# Redesigning a minibinder against a Proteus mirabilis capsule activation protein

The target is the colanic acid capsular biosynthesis activation protein of Proteus mirabilis: MKILIIDECYFTRNGIRHFFLKKNVRHEIIDMSSIEEANHYINNSMPDIIFIDLTKYCREVAHCQHLQYFFSLTQECRLYLYIDANYPDKDRPIALTNNCFILAKRVLPWVLERTSTLTSRCQVFFPHL

The starting binder is an 83-residue miniprotein: MSELIKELEKTYNSPNFRSEVVGLVIIAIARDIDDGIDPDEGVKVLRQVVAANKKYKEGKISDKEAKEKMYDLVLSYLKRKDQ

Co-folded model of the target and the binder:
């Protein structure tokens, strides 16, 4: 699978990368530190899964258009949006729409354990097949 | 929150309004979580917005009716957050 990671934190990007490669070395992991750079990448190639740290970007009006674009892609890719917050006290991601989930950053290990074992786009979008 | 209301007004005039307005609600939900606010209200609004769009796709309401309903739902939510 092709995974895109958008997070300014090097250690978080490497942590996500390690989880995916440990389960399958053939996963294609692309990580970027800026939403603008990632927007250019999407125009050339569609990933299967996107991880976005929204903590900073949800506050910056200049990024709203870039974020709205990513949110429009849920027909073609799965989005995991995470925020570095201690609240709410939820141990699972919240489903926003089909293929779009929001979570506290501390829930990432739960998500990574369940997504890093997937080998195909079909498993991502049709997990019951 | 007046920033998101301005973005909503700008989005209303966009040819991609129905997809972009979903993204705007998601941003507002993300801000609630970052502020320590329970996201349940925003999630409810998002589901109502998606339901209105589904009725349009099923031919049950017009494009104009769906767009106005989705706009009004989001505007009302954003105004409550400004209090």
């Amino acid at each position: 699978m092709k995974i895109l990671i958008i997070d300014e934190c090097y250690f978080t990007r490497n942590g996500i990368r390690h989880f995916f490669l440990k389960k399958n070395v053939r996963h294609e992991i692309i990580d970027m530190s800026s939403i603008e750079e990632a927007n250019h990448y999407i125009n050339n190639s569609m990933p299967d899964i996107i991880f976005i740290d929204l903590t900073k970007y949800c506050r910056e009006v200049a990024h709203c258009q870039h974020l709205q674009y990513f949110f429009s892609l849920t027909q073609e890719c799965r989005l995991y949006l995470y925020i570095d917050a201690n609240y709410p006290d939820k141990d699972r991601p919240i489903a926003l729409t089909n293929n779009c989930f929001i979570l506290a950053k501390r829930v990432l290990p739960w998500v990574l354990e369940r997504t890093s074992t997937l080998t195909s786009r079909c498993q991502v979008f049709f997990p019951h097949l | 929150m007046s920033e998101l209301i301005k973005e909503l007004e700008k989005t209303y005039n966009s040819p991609n309004f129905r997809s972009e307005v979903v993204g705007l609600v998601i941003i507002a939900i993300a801000r609630d979580i970052d502020d320590g606010i329970d996201p349940d209200e925003g999630v409810k609004v998002l589901r109502q917005v998606v339901a209105a769009n589904k009725k349009y796709k099923e031919g049950k309401i017009s494009d104009k009716e769906a767009k106005e309903k989705m706009y009004d739902l989001v505007l009302s939510y954003l105004k409550r957050k400004d209090q």

The site has two neighbouring parts. A helical stretch of the target presents Cys58, Val61, Cys64, Leu67 and Phe71, along with the polar Arg59 and Gln68. Beside it, strands and loops contribute Ile83, Tyr87, Ile94, Leu96 and Ile102. The binder lays helix 2 across both parts, while helix 1 reaches target Val61 and helix 3 meets the loop around target Leu96.

All structures and binding effects here are predictions from computer-built interfaces, with nothing measured. Each design is compared with its parent, the best design up to that point, and every change is in the binder.

## Design 1: I26Y/A30F

If I26Y/A30F is made, the binder is predicted to bind the target worse. Both positions lie on helix 2. Tyr26 rests against target Phe71 and Leu96, as the isoleucine does. Phe30 keeps the alanine's contact with target Cys58 but trades Ile83 for Leu54 and Ile102, and binder Ile27 comes away from Cys58. The rings may be too bulky for this face of the helix, though their effects cannot be separated.

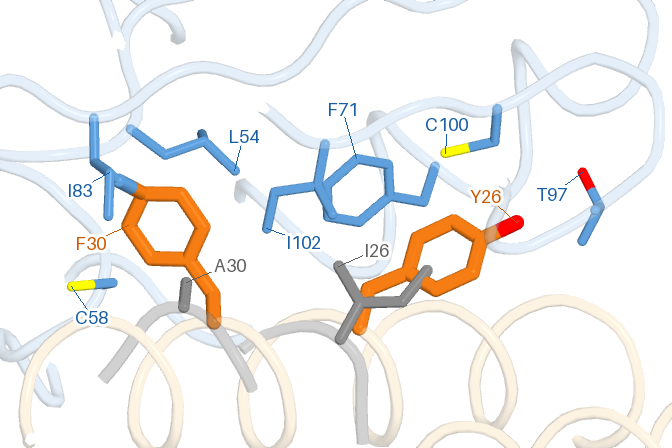
A30F and I26Y near target Leu54, Cys58, Phe71 and Ile102, with old side chains gray, new ones orange and target residues blue. The close-ups each come from a single predicted structure, whose polar contacts are dashed; some don't hold up in repeat predictions, and the text doesn't count them.

## Design 2: L24F/I37L

With L24F/I37L in place, the binder appears to roughly match the parent in predicted binding. Position 24 on helix 2 only grazes target Gln68, before and after, and loop position 37 does the same with target Tyr87. Exchanging hydrophobic side chains at the rim seems to matter little, and the parent stays.

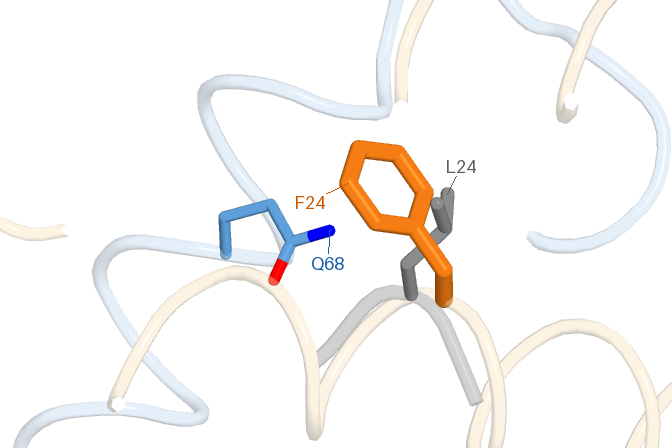
L24F beside target Gln68.

## Design 3: L4V/L24F/I27D/I37R

Here L4V/L24F/I27D/I37R sharply lowers predicted binding. In the parent, Ile27 nestles among target Cys58, Cys64, Leu67 and Phe71, whereas Asp27 holds no lasting contact. The binder shifts: Phe24 now meets target His63, Ile26 leaves target Leu96, and Arg31 loses its hydrogen bond to the target's Cys58 backbone. Neither Val4 nor Arg37 engages the target. I suspect the aspartate most, since a nonpolar patch offers a carboxylate nothing to replace its water.

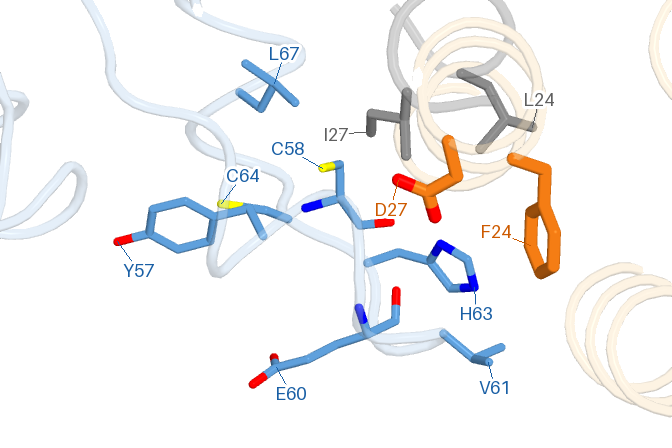
I27D and L24F with target Cys58, His63, Cys64 and Leu67.

## Design 4: I26A/I33T

Here is the prediction for I26A/I33T: binding is far down. Ala26 hardly reaches target Phe71 and Leu96. Further along helix 2, Thr33 keeps target Ile83 but gives up Ile102. New contacts elsewhere, including a hydrogen bond from binder Thr11 to target Gln68, do not make up the difference. The likely cost is the hydrophobic surface removed from both parts of the site.

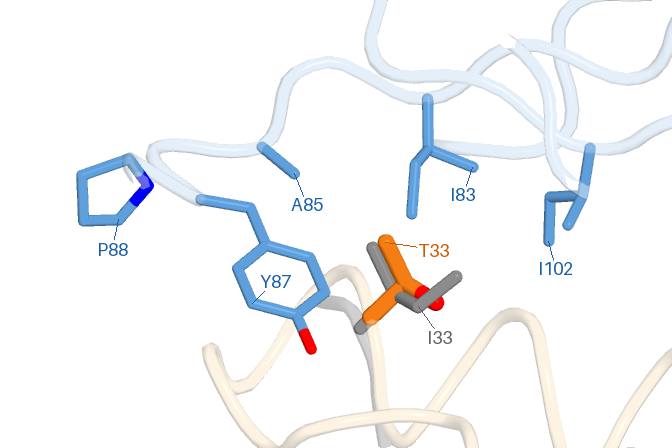
I33T with target Ile83, Tyr87 and Ile102.

## Design 5: E20S/A30K

If E20S/A30K is made, the binder is expected to bind far worse. It cannot be placed reliably on the target, so there are no new contacts to read. In the parent, Glu20 lies against target Gln68, and Ala30 against target Cys58 and Ile83. A long, charged lysine plausibly does not fit where that methyl group sits, although the serine may contribute too.

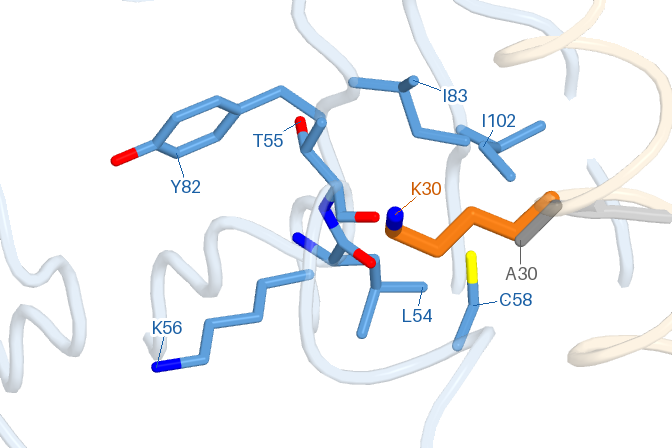
A30K laid onto the parent's pose, near target Leu54, Cys58, Ile83 and Ile102.

## Design 6: E20L/I33F

With E20L/I33F in place, the binder is predicted to outbind the parent. Where Ile33 touches target Ile83 and Ile102, Phe33 also reaches Tyr87, Ile94, Leu103 and Ala104. Leu20 stays against target Gln68 and adds a hydrogen bond to it through its own backbone. The salt bridge from binder Asp40 to target Lys90 is lost.

My reading is that the ring fills a broad hydrophobic hollow that isoleucine only partly occupies, but Leu20 may share the credit. Both changes are carried forward in the new parent.

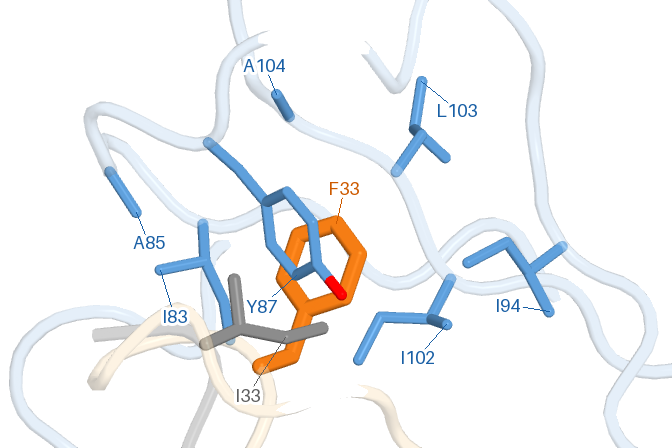
I33F among target Ile83, Tyr87, Ile94, Ile102, Leu103 and Ala104.

## Design 7: E7D/I27V/R31F/D34V

Here E7D/I27V/R31F/D34V greatly lowers computed binding. On helix 2, Phe31 loses the arginine's hydrogen bonds with target Cys58 and Arg59, and Val34 cannot form the aspartate's salt bridge to Arg59. Val27 exchanges target Cys58 for Phe71, while the shorter Asp7 on helix 1 draws back from target Val61 and Cys64. Stripping polar partners from around the target's arginine is probably part of the penalty.

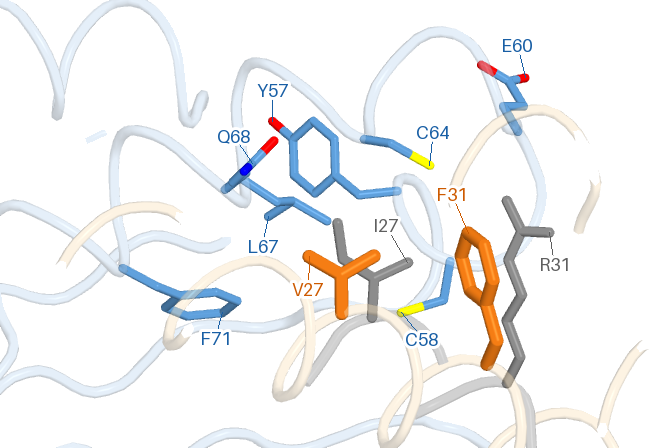
I27V and R31F with target Cys58, Cys64, Leu67 and Phe71.

## Design 8: D38M/L46F

The call for D38M/L46F is that predicted binding is down. In the binder's loop, Met38 settles against target Tyr87, which the aspartate only brushes. On helix 3, Phe46 meets the same target residues as the leucine, Leu96 and Thr97. Binder Ile26 and Ile29 gain contacts, while Ile27 loses target Leu67. The contacts do not clearly explain this decline.

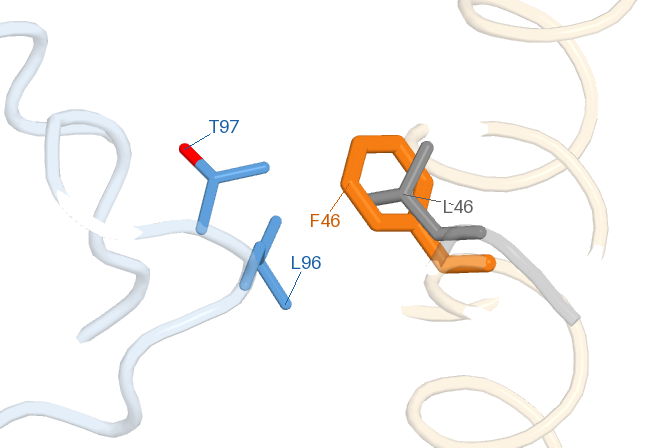
L46F beside target Leu96 and Thr97.

## Design 9: V21W/A30R/F33P/R47N

If V21W/A30R/F33P/R47N is made, the binder is predicted to bind much worse. No trustworthy bound arrangement emerges, so we can only reason from the parent. Proline removes the Phe33 ring and may distort helix 2, Arg30 brings bulk and charge up against target Cys58, and Asn47 may be too short to reach the backbone of target Ala95 and Leu96. Trp21 replaces a valine that merely skims target Gln68.

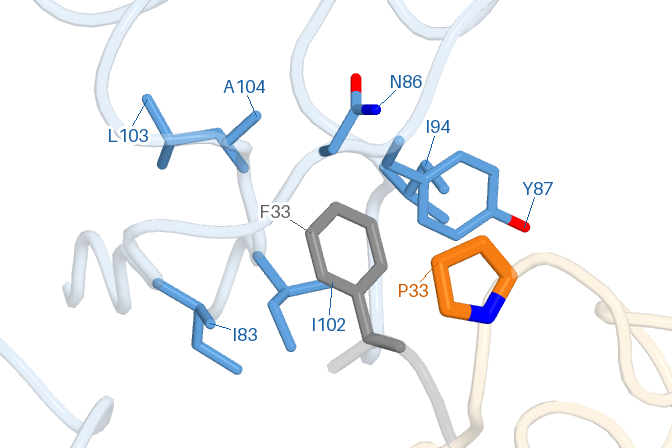
F33P laid onto the parent's pose, near target Ile83, Tyr87, Ile94 and Ile102.

## Design 10: R31Q/R47W

With R31Q/R47W in place, modelled binding appears about level with the parent's. Gln31 keeps the hydrogen bond to the backbone of target Cys58 but lets go of Arg59. On helix 3, Trp47 keeps the bond to the backbone of target Leu96 but not Ala95. Both new side chains can donate hydrogen bonds, which may matter more here than positive charge. Neither change is carried forward.

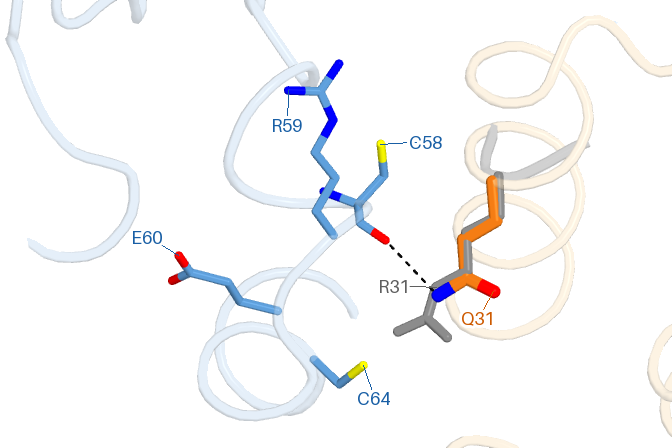
R31Q with target Cys58, Arg59, Glu60 and Cys64.

## Design 11: E7D/L20V/D35N/L46F

Here E7D/L20V/D35N/L46F lowers predicted binding by a wide margin. The neutral Asn35 forfeits a salt bridge with target Arg59, Val20 lacks the backbone hydrogen bond to target Gln68, and Asp7 again retreats from target Val61 and Cys64. Phe46 keeps the leucine's partners, but binder Ile27 slips off target Cys58. Several losses along the target's helical stretch probably add up.

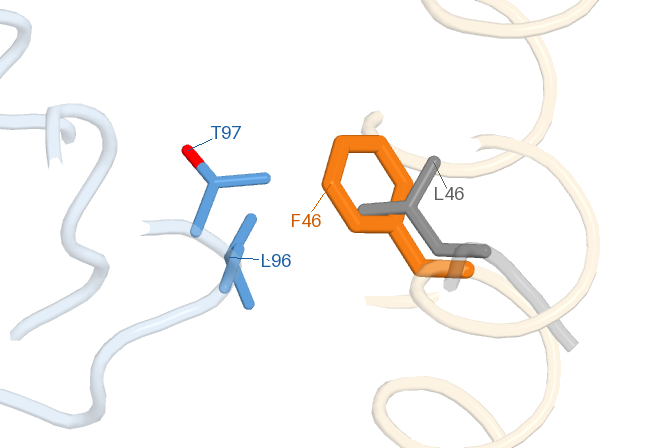
L46F with target Leu96 and Thr97.

## Design 12: L20F/L24E/I26F/R47W

Here is the prediction for L20F/L24E/I26F/R47W: binding is steeply down. Phe26 adds target Leu96 and Cys100 to its contact with Phe71, and Trp47 lies along target Thr97 and Asn98. However, Phe20 loses the hydrogen bond to target Gln68, and Glu24 scarcely reaches that residue. Binder Ile27 and Ala30 both leave target Cys58, and Glu3 leaves target Val61. The large rings may win their contacts at the expense of how helix 2 seats.

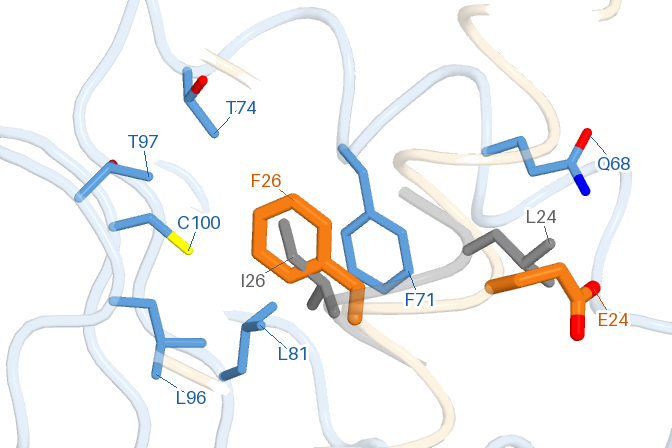
I26F and L24E with target Gln68, Phe71, Leu96 and Cys100.

## Design 13: K10L/L20M/I26V/R31H

If K10L/L20M/I26V/R31H is made, the binder is expected to bind far worse. Met20 and Val26 retain their respective target partners, Gln68 and Phe71, and Leu10 on helix 1 sits clear of the interface. His31 still bonds to the backbone of target Cys58 but loses Arg59. Binder Ile27 also parts from target Cys58, while Asp38 gains a salt bridge to target Lys90. These modest differences do not account for so large a drop.

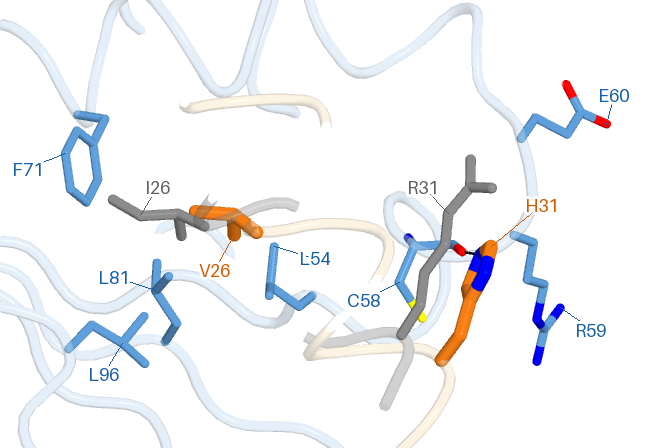
R31H and I26V with target Cys58, Arg59, Phe71 and Leu96.

## Design 14: V21A/D34E/I37K/E41D

With V21A/D34E/I37K/E41D in place, the binder is predicted to underperform the parent. Glu34 preserves the salt bridge to target Arg59 and the contact with Ile83, though it no longer lies closely against the arginine. Ala21 and Lys37 lose glancing contacts with target Gln68 and Tyr87, respectively, and position 41 on helix 3 stays out of the interface. No single cause stands out.

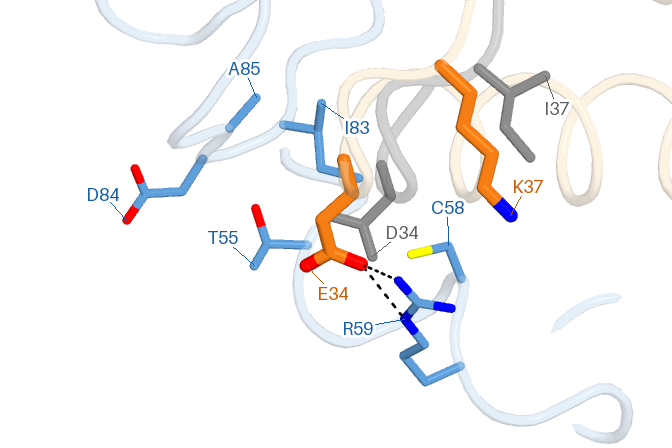
D34E and I37K with target Cys58, Arg59, Ile83 and Ala85.

## Design 15: E7Y/I26R

Here E7Y/I26R lowers modelled binding. Tyr7 covers target Val61 and Cys64 as the glutamate does, and Arg26 keeps target Phe71 while extending to Cys100. Since no partner is lost, the contacts alone give no explanation. One possibility is the cost of bringing a charged guanidinium group into largely nonpolar surroundings.

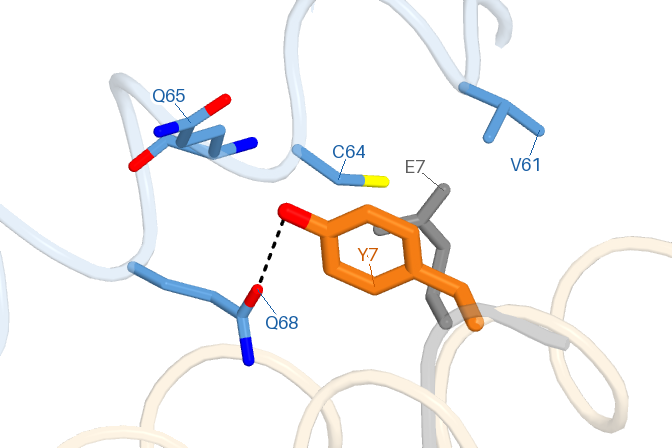
E7Y with target Val61, Cys64, Gln65 and Gln68.

## Design 16: S19N/D34E/P39I/V43I

The call for S19N/D34E/P39I/V43I is that predicted binding is up. Early in helix 2, Asn19 rests on target Ser72 and hydrogen bonds to Gln75, both of which the serine barely reaches. Glu34 keeps the salt bridge to target Arg59 and adds a hydrogen bond to the backbone of Lys56. On helix 3, Ile39 retains target Ile94 and gains Tyr87, both through its side chain and through a backbone hydrogen bond, plausibly using the amide hydrogen that proline lacks. Ile43 closes the gap to target Leu96, although binder Ile27 loses target Cys58.

D34E also appears in design 14, which is predicted weaker, so any benefit from it may depend on its companions. All four changes pass into the new parent.

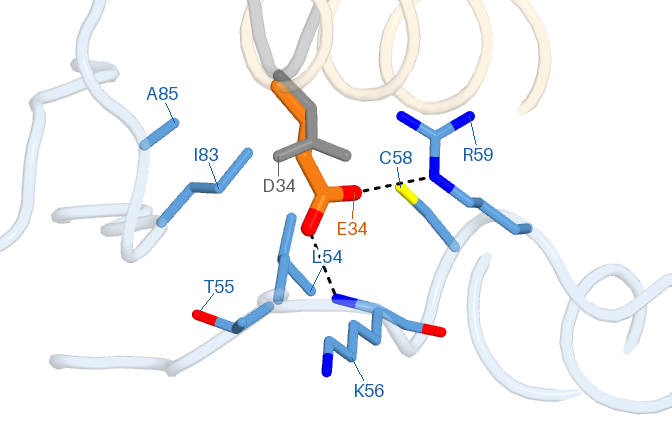
D34E with target Lys56, Cys58, Arg59 and Ile83.

## Design 17: L20Q/R31K/F33M/I37R

If L20Q/R31K/F33M/I37R is made, the binder is predicted to bind worse. Gln20 moves from target Gln68 to Gln65, and Lys31 holds target Cys58 but not Arg59. Binder Thr11 and Asn19 lose their hydrogen bonds to target Gln68 and Gln75, while Arg37 stays at the fringe. Met33 reaches the same target residues as phenylalanine, though a flexible chain may fill the hollow less well. The lost hydrogen bonds are an equally plausible cause.

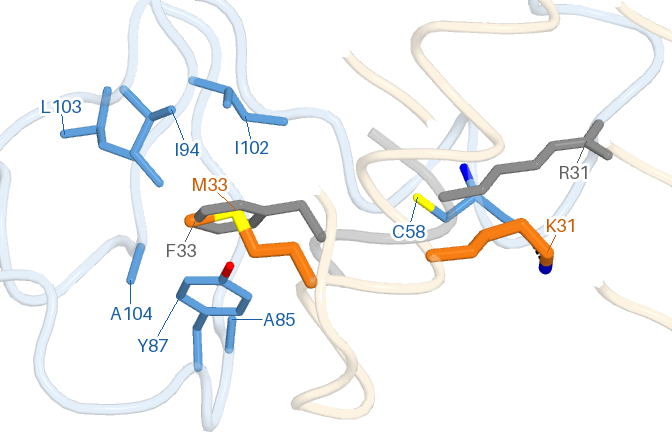
F33M and R31K with target Cys58, Tyr87, Ile102 and Ala104.

## Design 18: E3Y/A30M/F33Y/R47M

With E3Y/A30M/F33Y/R47M in place, the binder appears to fall short of the parent in computed binding. Tyr3 on helix 1 spreads over target Arg59, Glu60 and Val61 and bonds to the Cys58 backbone. Met30 reaches into the target's strands around Leu81, Ile83 and Ile102, and Tyr33 bonds to the backbone of target Ala104.

Yet the binder shifts, and its Thr11 and Asn19 lose their hydrogen bonds. Met47 cannot replace the arginine's bonds to the backbone of target Ala95 and Leu96. Added bulk may displace the binder just as helix 3 loses a tether, and the parent is kept.

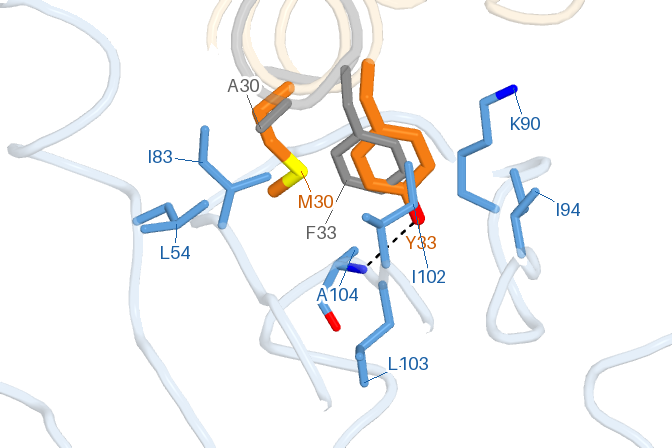
F33Y and A30M with target Leu54, Ile83, Lys90, Ile102 and Ala104.

## The final design and what the target favors

The best overall is design 16, which carries S19N/E20L/I33F/D34E/P39I/V43I and is predicted to bind far better than the start, with a confidently modelled interface.

Its sequence is: MSELIKELEKTYNSPNFRNLVVGLVIIAIARDFEDGIDIDEGIKVLRQVVAANKKYKEGKISDKEAKEKMYDLVLSYLKRKDQ

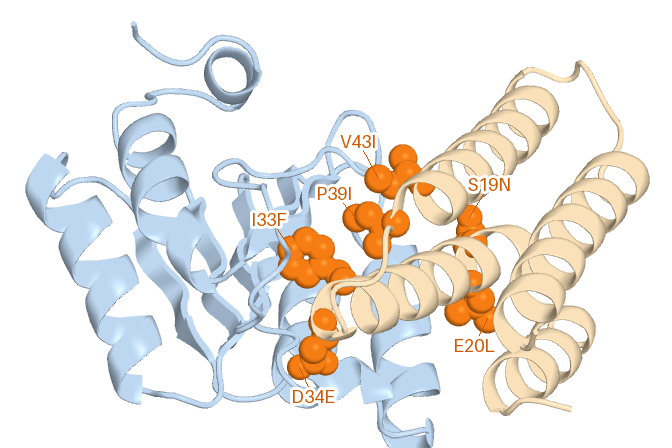
The whole final complex, with the target pale blue, the binder pale orange and side chains that differ from the start as orange spheres.

Because the changes always come in groups, preferences at single positions are inferences. The predictions favor a hydrophobic face on binder helix 2 with closely matched sizes: Ile26 against target Phe71, Ile27 against target Cys64 and Leu67, a small Ala30, and Phe33 in the hollow lined by target Ile83, Tyr87 and Ile102.

Around that core, they favor acidic side chains at binder positions 34 and 35 to pair with target Arg59, and hydrogen bond donors at 31 and 47 for the target backbone at Cys58 and Leu96. Those donors need not be arginine. Binder Asn19 and Leu20 suit the polar edge at target Gln75 and Gln68, while the aliphatic Ile39, Ile43 and Leu46 suit the target's loop surface from Tyr87 to Thr97.

The predictions argue against charge at binder positions 26, 27 or 30, resizing either core isoleucine, enlarging Ala30 or Leu46, and neutralizing the partners of target Arg59. Extra contacts from a bigger side chain do not seem worth having if the rest of the interface must move to make room.